# Substitutions in a nanobody against a Lysobacter spore coat protein U domain

The target is a spore coat protein U domain-containing protein from Lysobacter, and the sequence shown may be one domain of it: MNRFALSSSSAALTLAIAVALGAAPQAAHANYKTSTGSACLAYGNSTTPDELLYLVNGIRPRYDTDEYILCNFVVDSENGWYNAANSATLSMYFKAGNIDAPVTCTATAGSAYMYGVLTYSAAQTIPATLSSTLTMSGMTSPGSYSWAPFNVNCKLPAKATLARMVLNELGPV

The starting binder is a nanobody (VHH), numbered sequentially along its chain: QVQLQESGGGLVQAGGSLRLSCAASGSSVSTYFITWYRQAPGKQREWVATMTPDGSINYASSVEGRFTLSRDNAKNTVYLQMNSLKPEDTAVYYCNLHFPRDDYWGQGTQVTVSS

The predicted pose of the binder on its target:
């Protein structure tokens, strides 16, 4: 009487269960990081201490002038932003001013002191009465290393508020 | 230093067309955000159109479909083609270049649209 066939069936079942239980860990995912515009700094010659109004959840020009802001981001992509499938998307959410106005932004990915930088420019209309979103997609950075620095500078039009920023890193994190 | 020279303004009948030019010297227009503004007497300055360094363009809703912003990098010149002009388009038109916080302005060119 051979017990070996029963043992073979038990070993095969055990292996199949282990494979099935381990089958799901490699799903692609997006990594969203959010922050408010109040985390941005005054940038350049827009920089008397009272030119910007820092709100609990946003930043806007205090007076009827356009102001420059600089926003920095936490980046934690494990493999960096090296191609379209492993890139980043930035969405910046603006609340209306009292006239149609443009916001213009330049993102800088990377470091001049490591592997250099890439820049991405975008403009968006902020309608007089409506919220608007400026989006930069498919951003990569130089080099093969993860955690390249990322920042955005913007000319923020008078009376418009930068409320929220969402950085979506499309690779493994 | 960057210098801007605007031209092409004038008097035109409603429904007509004009092309404004903004010739730049001292740096390439392709490195800047390029914006046209306009200002009618007694009114606030109004945004018209913006081009990014990469060439993407946004228009104010009041001019979209009628105005076309373009540039010629070889001539270092920016153009605003204005079609189907209305009396409401009457203003001094200004060319602006900026990046990141360097702001350069032309002196303006008058556009008058008669009914």
């Amino acid at each position: 009487m051979n017990r070996f066939a029963l043992s073979s069936s038990s070993a095969a079942l055990t292996l199949a269960i282990a494979v099935a239980l381990g089958a799901a860990p490699q799903a692609a995912h997006a990594n969203y990081k959010t922050s408010t515009g109040s985390a941005c700094l005054a940038y350049g010659n827009s920089t008397t201490p009272d030119e910007l109004l820092y709100l609990v959840n946003g930043i806007r020009p205090r007076y009827d002038t356009d102001e420059y802001i600089l926003c920095n981001f936490v980046v934690d992509s494990e493999n960096g932003w090296y191609n379209a499938a492993n890139s980043a998307t930035l969405s910046m959410y603006f609340k209306a001013g009292n006239i149609d106005a443009p916001v213009t932004c330049t993102a800088t990915a990377g470091s001049a002191y490591m592997y250099g930088v890439l820049t991405y420019s975008a403009a968006q209309t902020i309608p007089a009465t409506l919220s608007s979103t400026l989006t930069m997609s498919g951003m990569t950075s130089p080099g093969s290393y993860s955690w390249a620095p990322f920042n955005v500078n913007c000319k923020l039009p008078a009376k418009a508020t930068l409320a929220r920023m969402v950085l979506n890193e499309l690779g493994p994190v | 230093q960057v210098q801007l020279q605007e031209s092409g303004g004038g008097l035109v009948q409603a429904g007509g067309s004009l092309r404004l030019s903004c010739a730049a010297s001292g740096s390439s227009v392709s490195t800047y955000f390029i914006t046209w503004y306009r200002q009618a007497p007694g009114k606030q300055r109004e945004w018209v159109a913006t081009m990014t360094p990469d060439g993407s363009i946004n228009y104010a809703s009041s001019v979209e479909g009628r105005f076309t912003l373009s540039r010629d990098n070889a001539k270092n010149t920016v153009y605003l083609q204005m079609n189907s002009l209305k009396p409401e388009d009457t203003a001094v038109y200004y060319c602006n270049l900026h990046f990141p916080r360097d702001d350069y302005w032309g002196q303006g060119t008058q556009v008058t649209v008669s009914s």

Every structure here is a computed model, and every verdict on binding comes from a predicted interface score, not from a measurement.

## P53Q and N58S

This variant changes two CDR2 residues of the starting nanobody. P53 rests against target S121, while N58 only grazes A123, Q124 and T125. What is modeled here is P53Q with N58S, and the pair appears to impair binding to the target severely. The starting design remains the current lead. The model gives no reliable placement for either new side chain, so the contacts cannot explain the drop. One possible factor is that serine is smaller than asparagine and offers less surface at a spot where contact is already thin.

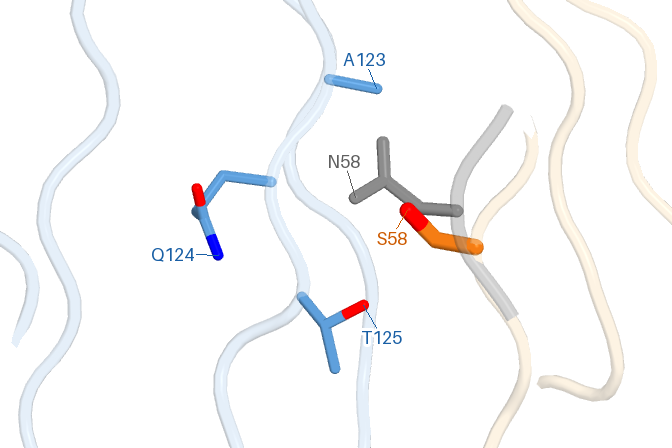
Close-up of N58S, with the old side chain in gray, the new one in orange and target residues A123, Q124 and T125 in blue. Here and below, any dashes link polar atoms that lie close in one sampled model; the description keeps to bonds found in a majority of the models.

## R101S and D102F

Both residues sit in CDR3. In the current lead, R101 lies against target G44, and its neighbor D102 has no steady contact with the target. If R101S and D102F are tested together, they should come out ahead of the current lead, by a plain margin in the prediction. Both are carried forward. S101 now contacts Y43, G44 and Y68, and its backbone hydrogen-bonds to N45. F102 lightly touches N45 and Y68. Swapping a charged side chain for an aromatic one beside Y68 may help, but the two substitutions are not separated.

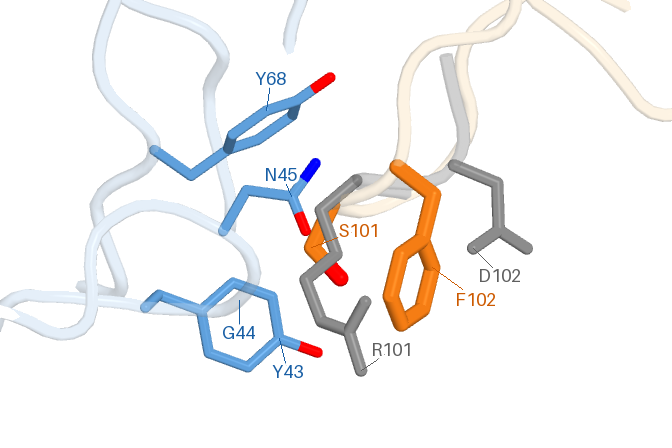
Close-up of R101S and D102F, with target residues Y43, G44, N45 and Y68.

## T52N, H98Q and S101Y

Here one CDR2 residue and two CDR3 residues change. T52 sits against target A122. H98 contacts Y68, T104 and K155 and hydrogen-bonds to T104. S101 holds the contacts with Y43, G44, Y68 and N45 just described. Relative to the current lead, the predicted affinity of this triple variant for the target is much lowered, so none of the three is kept. No trustworthy pose emerges for the new side chains. Glutamine lacks histidine's aromatic ring, which may cost contact around Y68, but any of the three could be responsible.

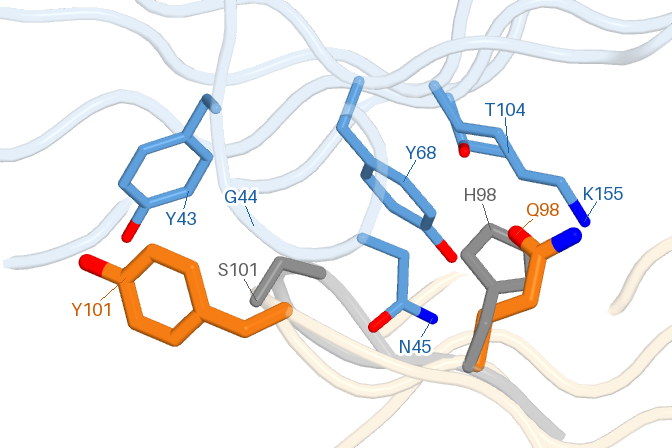
Close-up of S101Y and H98Q, laid onto the earlier design's pose, with target residues Y43, G44, N45, Y68, T104 and K155.

## F33Y and P100Y

F33, in CDR1, lies against target T104 and S121. P100, in CDR3, makes only slight contact with Y43, Y68 and N153. The binder is changed by F33Y and P100Y, and what follows for predicted binding is a plain enhancement. Both tyrosines join the current lead. Y33 keeps its predecessor's contacts and adds hydrogen bonds to the backbone of C105 and to T106. Y100 packs against Y43, T106 and N153 and hydrogen-bonds to T108. A likely reason is that tyrosine brings both an aromatic ring and a polar hydroxyl, though the model does not say which position matters more.

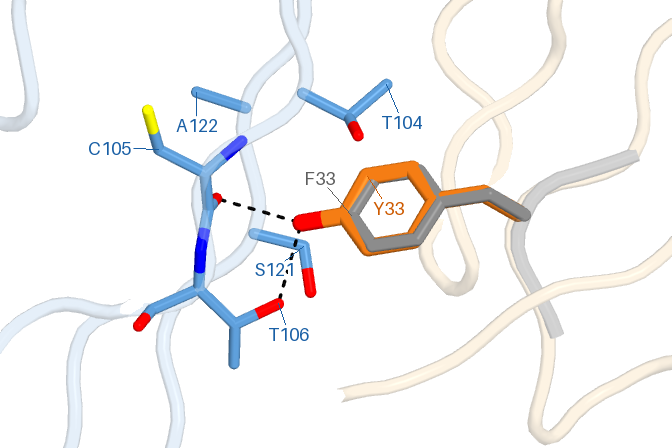
Close-up of F33Y, with target residues T104, C105, T106, S121 and A122.

## F99Y, Y100D and S101F

Three neighboring CDR3 residues change at once. F99 lies against target T106, Y100 makes the contacts just gained, and S101 touches Y43, G44 and Y68. Summary for F99Y, Y100D and S101F: a large predicted setback, and the current lead stands. Y99 now only skims T106. D100 keeps Y43, with a hydrogen bond, but loses T106, T108 and N153. F101 retains the contacts of S101 and adds a backbone hydrogen bond to N45. Elsewhere, W47 loses A101. Aspartate is smaller than tyrosine and has no ring, which plausibly explains the contacts lost at position 100, if not the whole result.

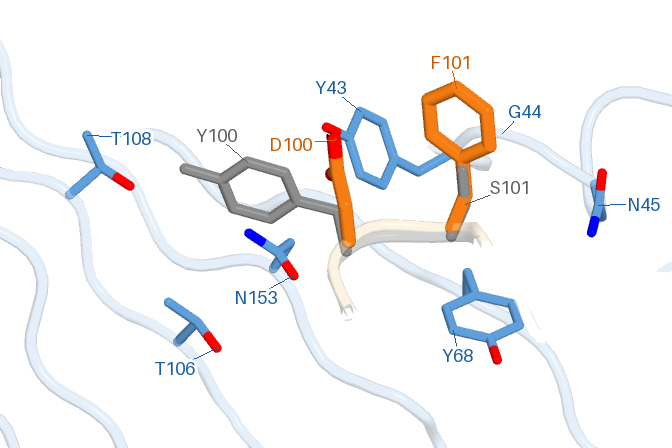
Close-up of Y100D and S101F, with target residues Y43, G44, N45, Y68, T106, T108 and N153.

## T52R and P53H

The next variant returns to CDR2, where T52 sits against target A122 and A123 and P53 against S121. With T52R and P53H in place, the binder's predicted hold on the target is far looser. Neither substitution is kept. The model does not settle on a dependable position for either side chain. Arginine is long and charged, which is probably a poor match for two small, nonpolar alanines, but the effect of P53H cannot be told apart from it.

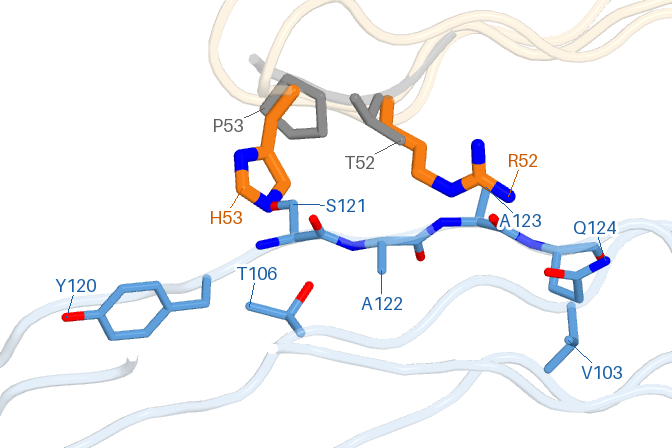
Close-up of T52R and P53H, laid onto the earlier design's pose, with target residues V103, T106, Y120, S121, A122, A123 and Q124.

## D54S and D103N

D54, in CDR2, makes only marginal contact with target S121. D103, in CDR3, hydrogen-bonds to Y68 and forms a salt bridge with K155. What is modeled is D54S with D103N, and it appears to impair binding to the target by a wide margin. The current lead is unchanged. The new side chains have no reliable pose. Asparagine is neutral, so it cannot form the salt bridge with K155, and that is a reasonable suspect, though D54S is present too.

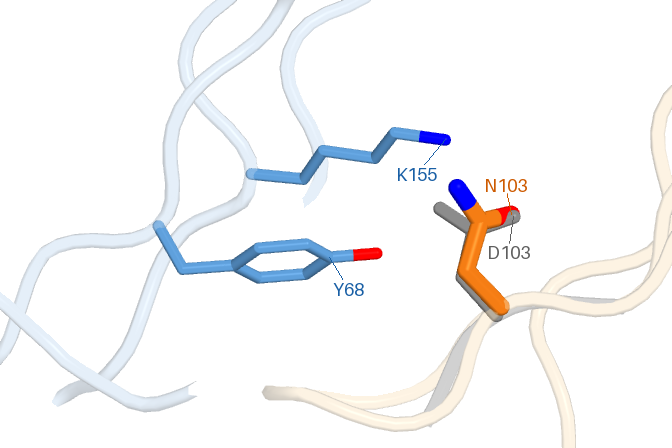
Close-up of D103N, laid onto the earlier design's pose, with target residues Y68 and K155.

## Y59N and H98F

Y59, at the end of CDR2, touches target T125 only lightly. H98 lies against T104 and K155 and hydrogen-bonds to T104. If Y59N and H98F are tested, the prediction is that they come out far behind the current lead, which therefore stays. N59 still has its slight contact with T125. F98 rests on Y68 and K155 but no longer reaches T104. Nearby, Y100 loses Y43 and S101 loses Y68. Phenylalanine keeps an aromatic ring but cannot make histidine's hydrogen bond, a likely part of the loss.

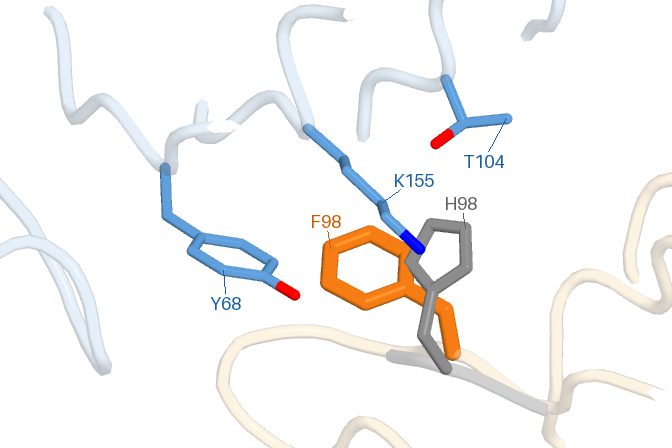
Close-up of H98F, with target residues Y68, T104 and K155.

## Y33F, P53Y and D103N

This variant spans all three CDRs. Y33 contacts target T104 and S121, with hydrogen bonds to the backbone of C105 and to T106. P53 lies against S121, and D103 pairs with Y68 and K155. Relative to the current lead, the predicted affinity for the target is greatly lowered, and all three substitutions are dropped. None of the new side chains is placed with any certainty. Loss of the charge at position 103 is again a plausible contributor, but the model cannot isolate it.

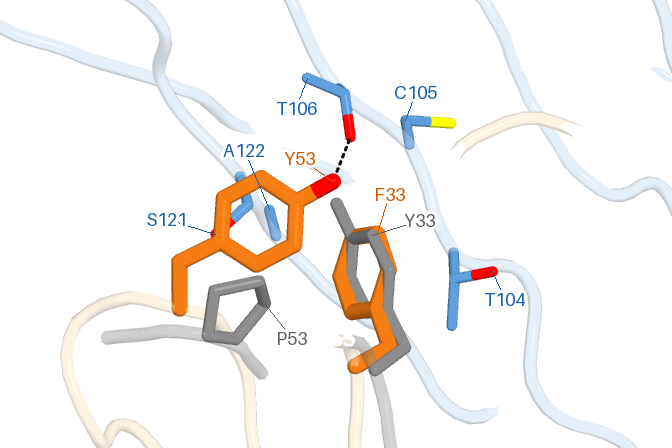
Close-up of Y33F and P53Y, with target residues T104, C105, T106, S121 and A122.

## Y33F, N58I and S101R

Y33 makes the contacts listed above, N58 brushes target A123, Q124 and T125, and S101 touches Y43, G44 and Y68. The binder is changed by Y33F, N58I and S101R, and a plain enhancement of binding is predicted. All three are carried forward, which restores the starting residues at positions 33 and 101. F33 lies against T104, C105 and S121 without the two hydrogen bonds. I58 packs firmly against A123 and Q124. R101 keeps Y43 and G44 but not Y68. H98 gains Y68, while Y100 loses its hydrogen bond to T108. Isoleucine's nonpolar bulk suits A123 and may be the main gain, though it is not tested alone.

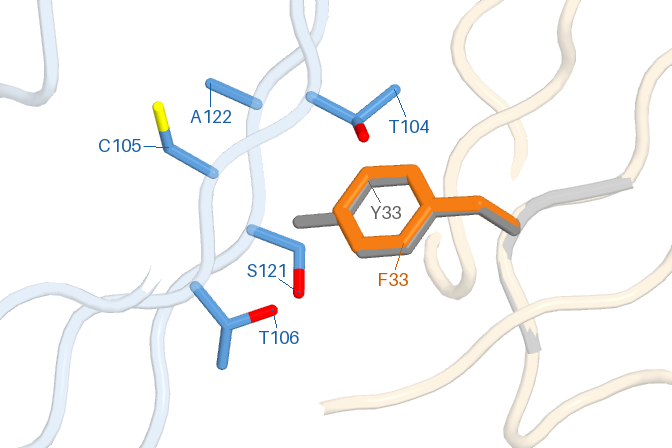
Close-up of Y33F, with target residues T104, C105, T106, S121 and A122.

## I58T and Y100F

I58 sits against target A123 and Q124. Y100 packs against Y43 and N153 and hydrogen-bonds to Y43. Summary for I58T and Y100F: a large setback in the prediction, with the current lead retained. T58 only grazes A123 and T125. F100 contacts T106 and N153 but loses Y43, and H98 loses Y68. Threonine is more polar than isoleucine, which may weaken the contact with A123, while phenylalanine lacks the hydroxyl of tyrosine. The two effects are not separated.

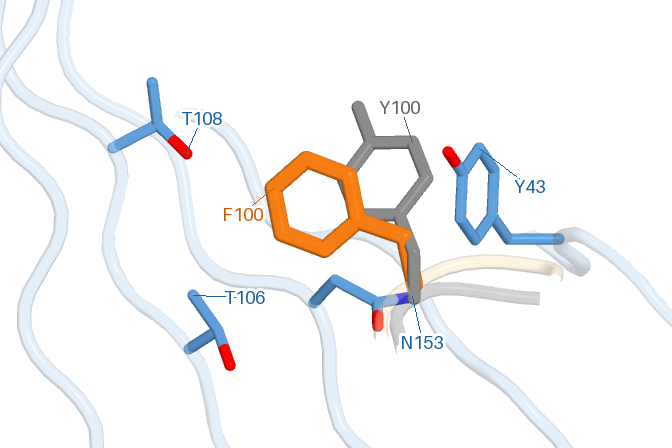
Close-up of Y100F, with target residues Y43, T106, T108 and N153.

## T52I and D103N

T52 lies against target A122 and A123, and D103 holds its hydrogen bond to Y68 and salt bridge with K155. With T52I and D103N, the predicted hold on the target is much looser, and neither is adopted. I52 keeps both alanine contacts. N103 is left with faint contact to N45 and Y68. H98 loses Y68, although Y100 regains a hydrogen bond to T108. Because position 52 looks unchanged, the lost salt bridge is the more likely culprit, but that remains an inference.

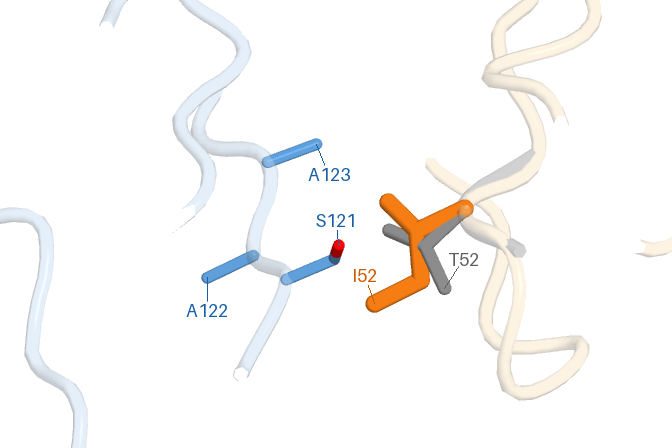
Close-up of T52I, with target residues S121, A122 and A123.

## I58V and D103G

The same aspartate changes again, this time alongside I58, which rests on target A123 and Q124. What is modeled is I58V with D103G, and it appears to impair binding to the target strongly. The current lead carries on as before. V58 keeps A123 but loses Q124, and G103 has no steady contact at all. H98 loses Y68. New hydrogen bonds from Q44 to D64 and from the S61 backbone to D100 evidently do not compensate. Glycine has no side chain to replace the aspartate's charge, which probably matters more than the small trim at position 58.

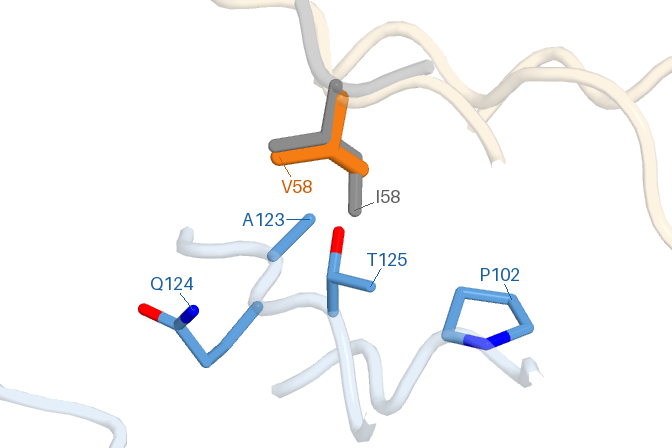
Close-up of I58V, with target residues P102, A123, Q124 and T125.

## I58G and R101L

I58 makes the contacts just described, and R101 lies against target Y43 and G44. If I58G and R101L are tested, they should come out well behind the current lead, according to the prediction. Both are discarded. The model offers no firm position for either residue. Glycine removes all the nonpolar bulk that faces A123, a likely cost, but the contribution of R101L is unknown.

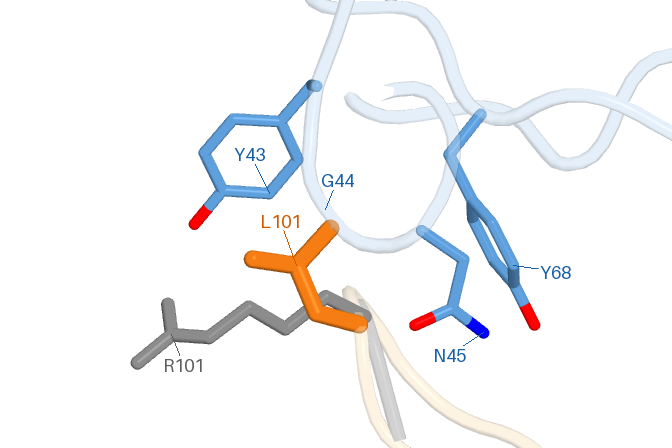
Close-up of R101L, laid onto the earlier design's pose, with target residues Y43, G44, N45 and Y68.

## Y100L and F102Y

Y100 contacts target Y43 and N153, and F102 slightly touches Y68. Relative to the current lead, the predicted affinity of the Y100L and F102Y variant is neither raised nor lowered to any clear degree, so the lead is not replaced. L100 gives up Y43 but contacts T106 and N153, and Y102 keeps the slight touch on Y68. Leucine is still a sizable nonpolar side chain, which may be enough here.

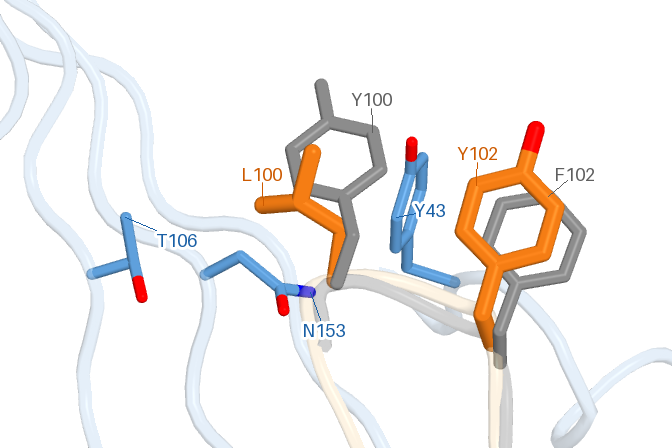
Close-up of Y100L and F102Y, with target residues Y43, T106 and N153.

## T52D and D54Y

T52 sits against target A122 and A123, and D54 barely reaches S121. The binder is changed by T52D and D54Y, and no net effect on binding is predicted. The current lead stays in place. D52 retains only weak contact with S121 and A122. Y54 packs against S121 and hydrogen-bonds to the backbone of T119 and S121. F33 also gains A122 and A123, and Q44 gains a hydrogen bond to D64, while Y100 loses its packing on Y43. The larger, aromatic Y54 may offset what D52 gives up.

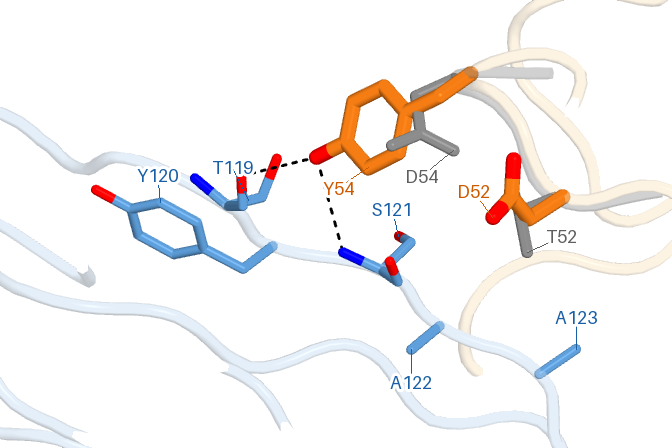
Close-up of D54Y and T52D, with target residues T119, Y120, S121, A122 and A123.

## F33E and H98T

F33 lies against target T104, C105 and S121. H98 contacts Y68, T104 and K155 and hydrogen-bonds to T104. Summary for F33E and H98T: a large predicted setback, and neither is kept. No reliable pose is available for the new residues. Both substitutions remove an aromatic ring, and glutamate adds a charge where a nonpolar side chain had been, so either could plausibly hurt.

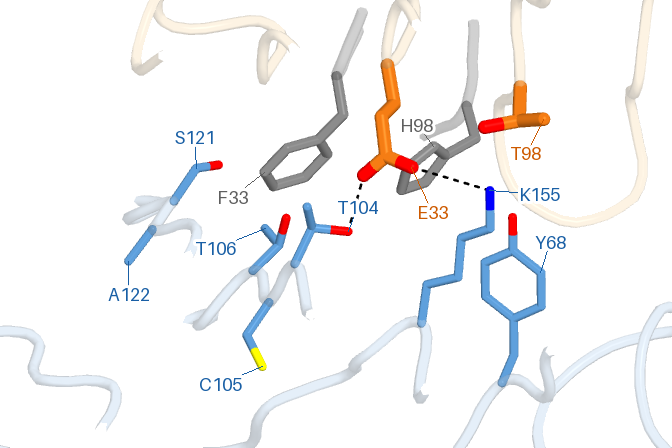
Close-up of F33E and H98T, with target residues Y68, T104, C105, T106, S121, A122 and K155.

## The final design

The overall best is the variant that brought in Y33F, N58I and S101R. It differs from the starting nanobody by N58I, P100Y and D102F, and its predicted binding is far better than the start's.

The final binder sequence: QVQLQESGGGLVQAGGSLRLSCAASGSSVSTYFITWYRQAPGKQREWVATMTPDGSIIYASSVEGRFTLSRDNAKNTVYLQMNSLKPEDTAVYYCNLHFYRFDYWGQGTQVTVSS

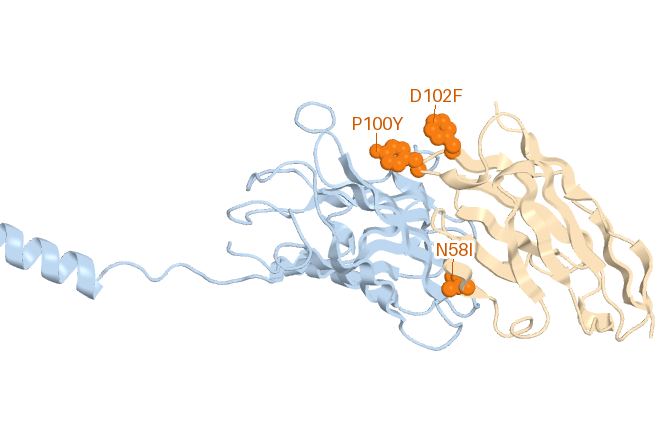
The whole final complex, with the target in pale blue, the binder in pale orange and the side chains that differ from the start as orange spheres.

## What this target wants from a binder

The predictions favor a negative charge at binder position 103, facing target K155 and Y68. Every variant that replaces D103 with asparagine or glycine falls far behind, though always with another substitution present. H98 deserves similar care: glutamine, phenylalanine and threonine all appear in large setbacks, again never alone, which fits a need for both its ring and its hydrogen bond to T104.

Position 33 favors an aromatic side chain against T104 and S121. Phenylalanine and tyrosine both occur in leading designs, while glutamate appears in a large setback. Position 58 favors isoleucine against A123 and Q124. Serine, threonine, glycine and even valine all occur in poor variants, but each has a partner that could share the blame.

At position 100, tyrosine arrives with an improvement and leucine holds level, so sizable side chains look suitable; aspartate is best avoided, and phenylalanine remains unclear. F102 also arrives with an improvement, and tyrosine there holds level. Position 101 is harder to read, since both serine and arginine occur in leading designs.

In CDR2, the safest choice is to keep P53 against S121, as glutamine, histidine and tyrosine all accompany large losses. T52 is also best kept, and arginine beside A122 and A123 looks especially risky. Tyrosine at position 54 is a reasonable option, having held level alongside T52D. W47 and S61 contact the target around D100 but are never varied, so their importance remains open.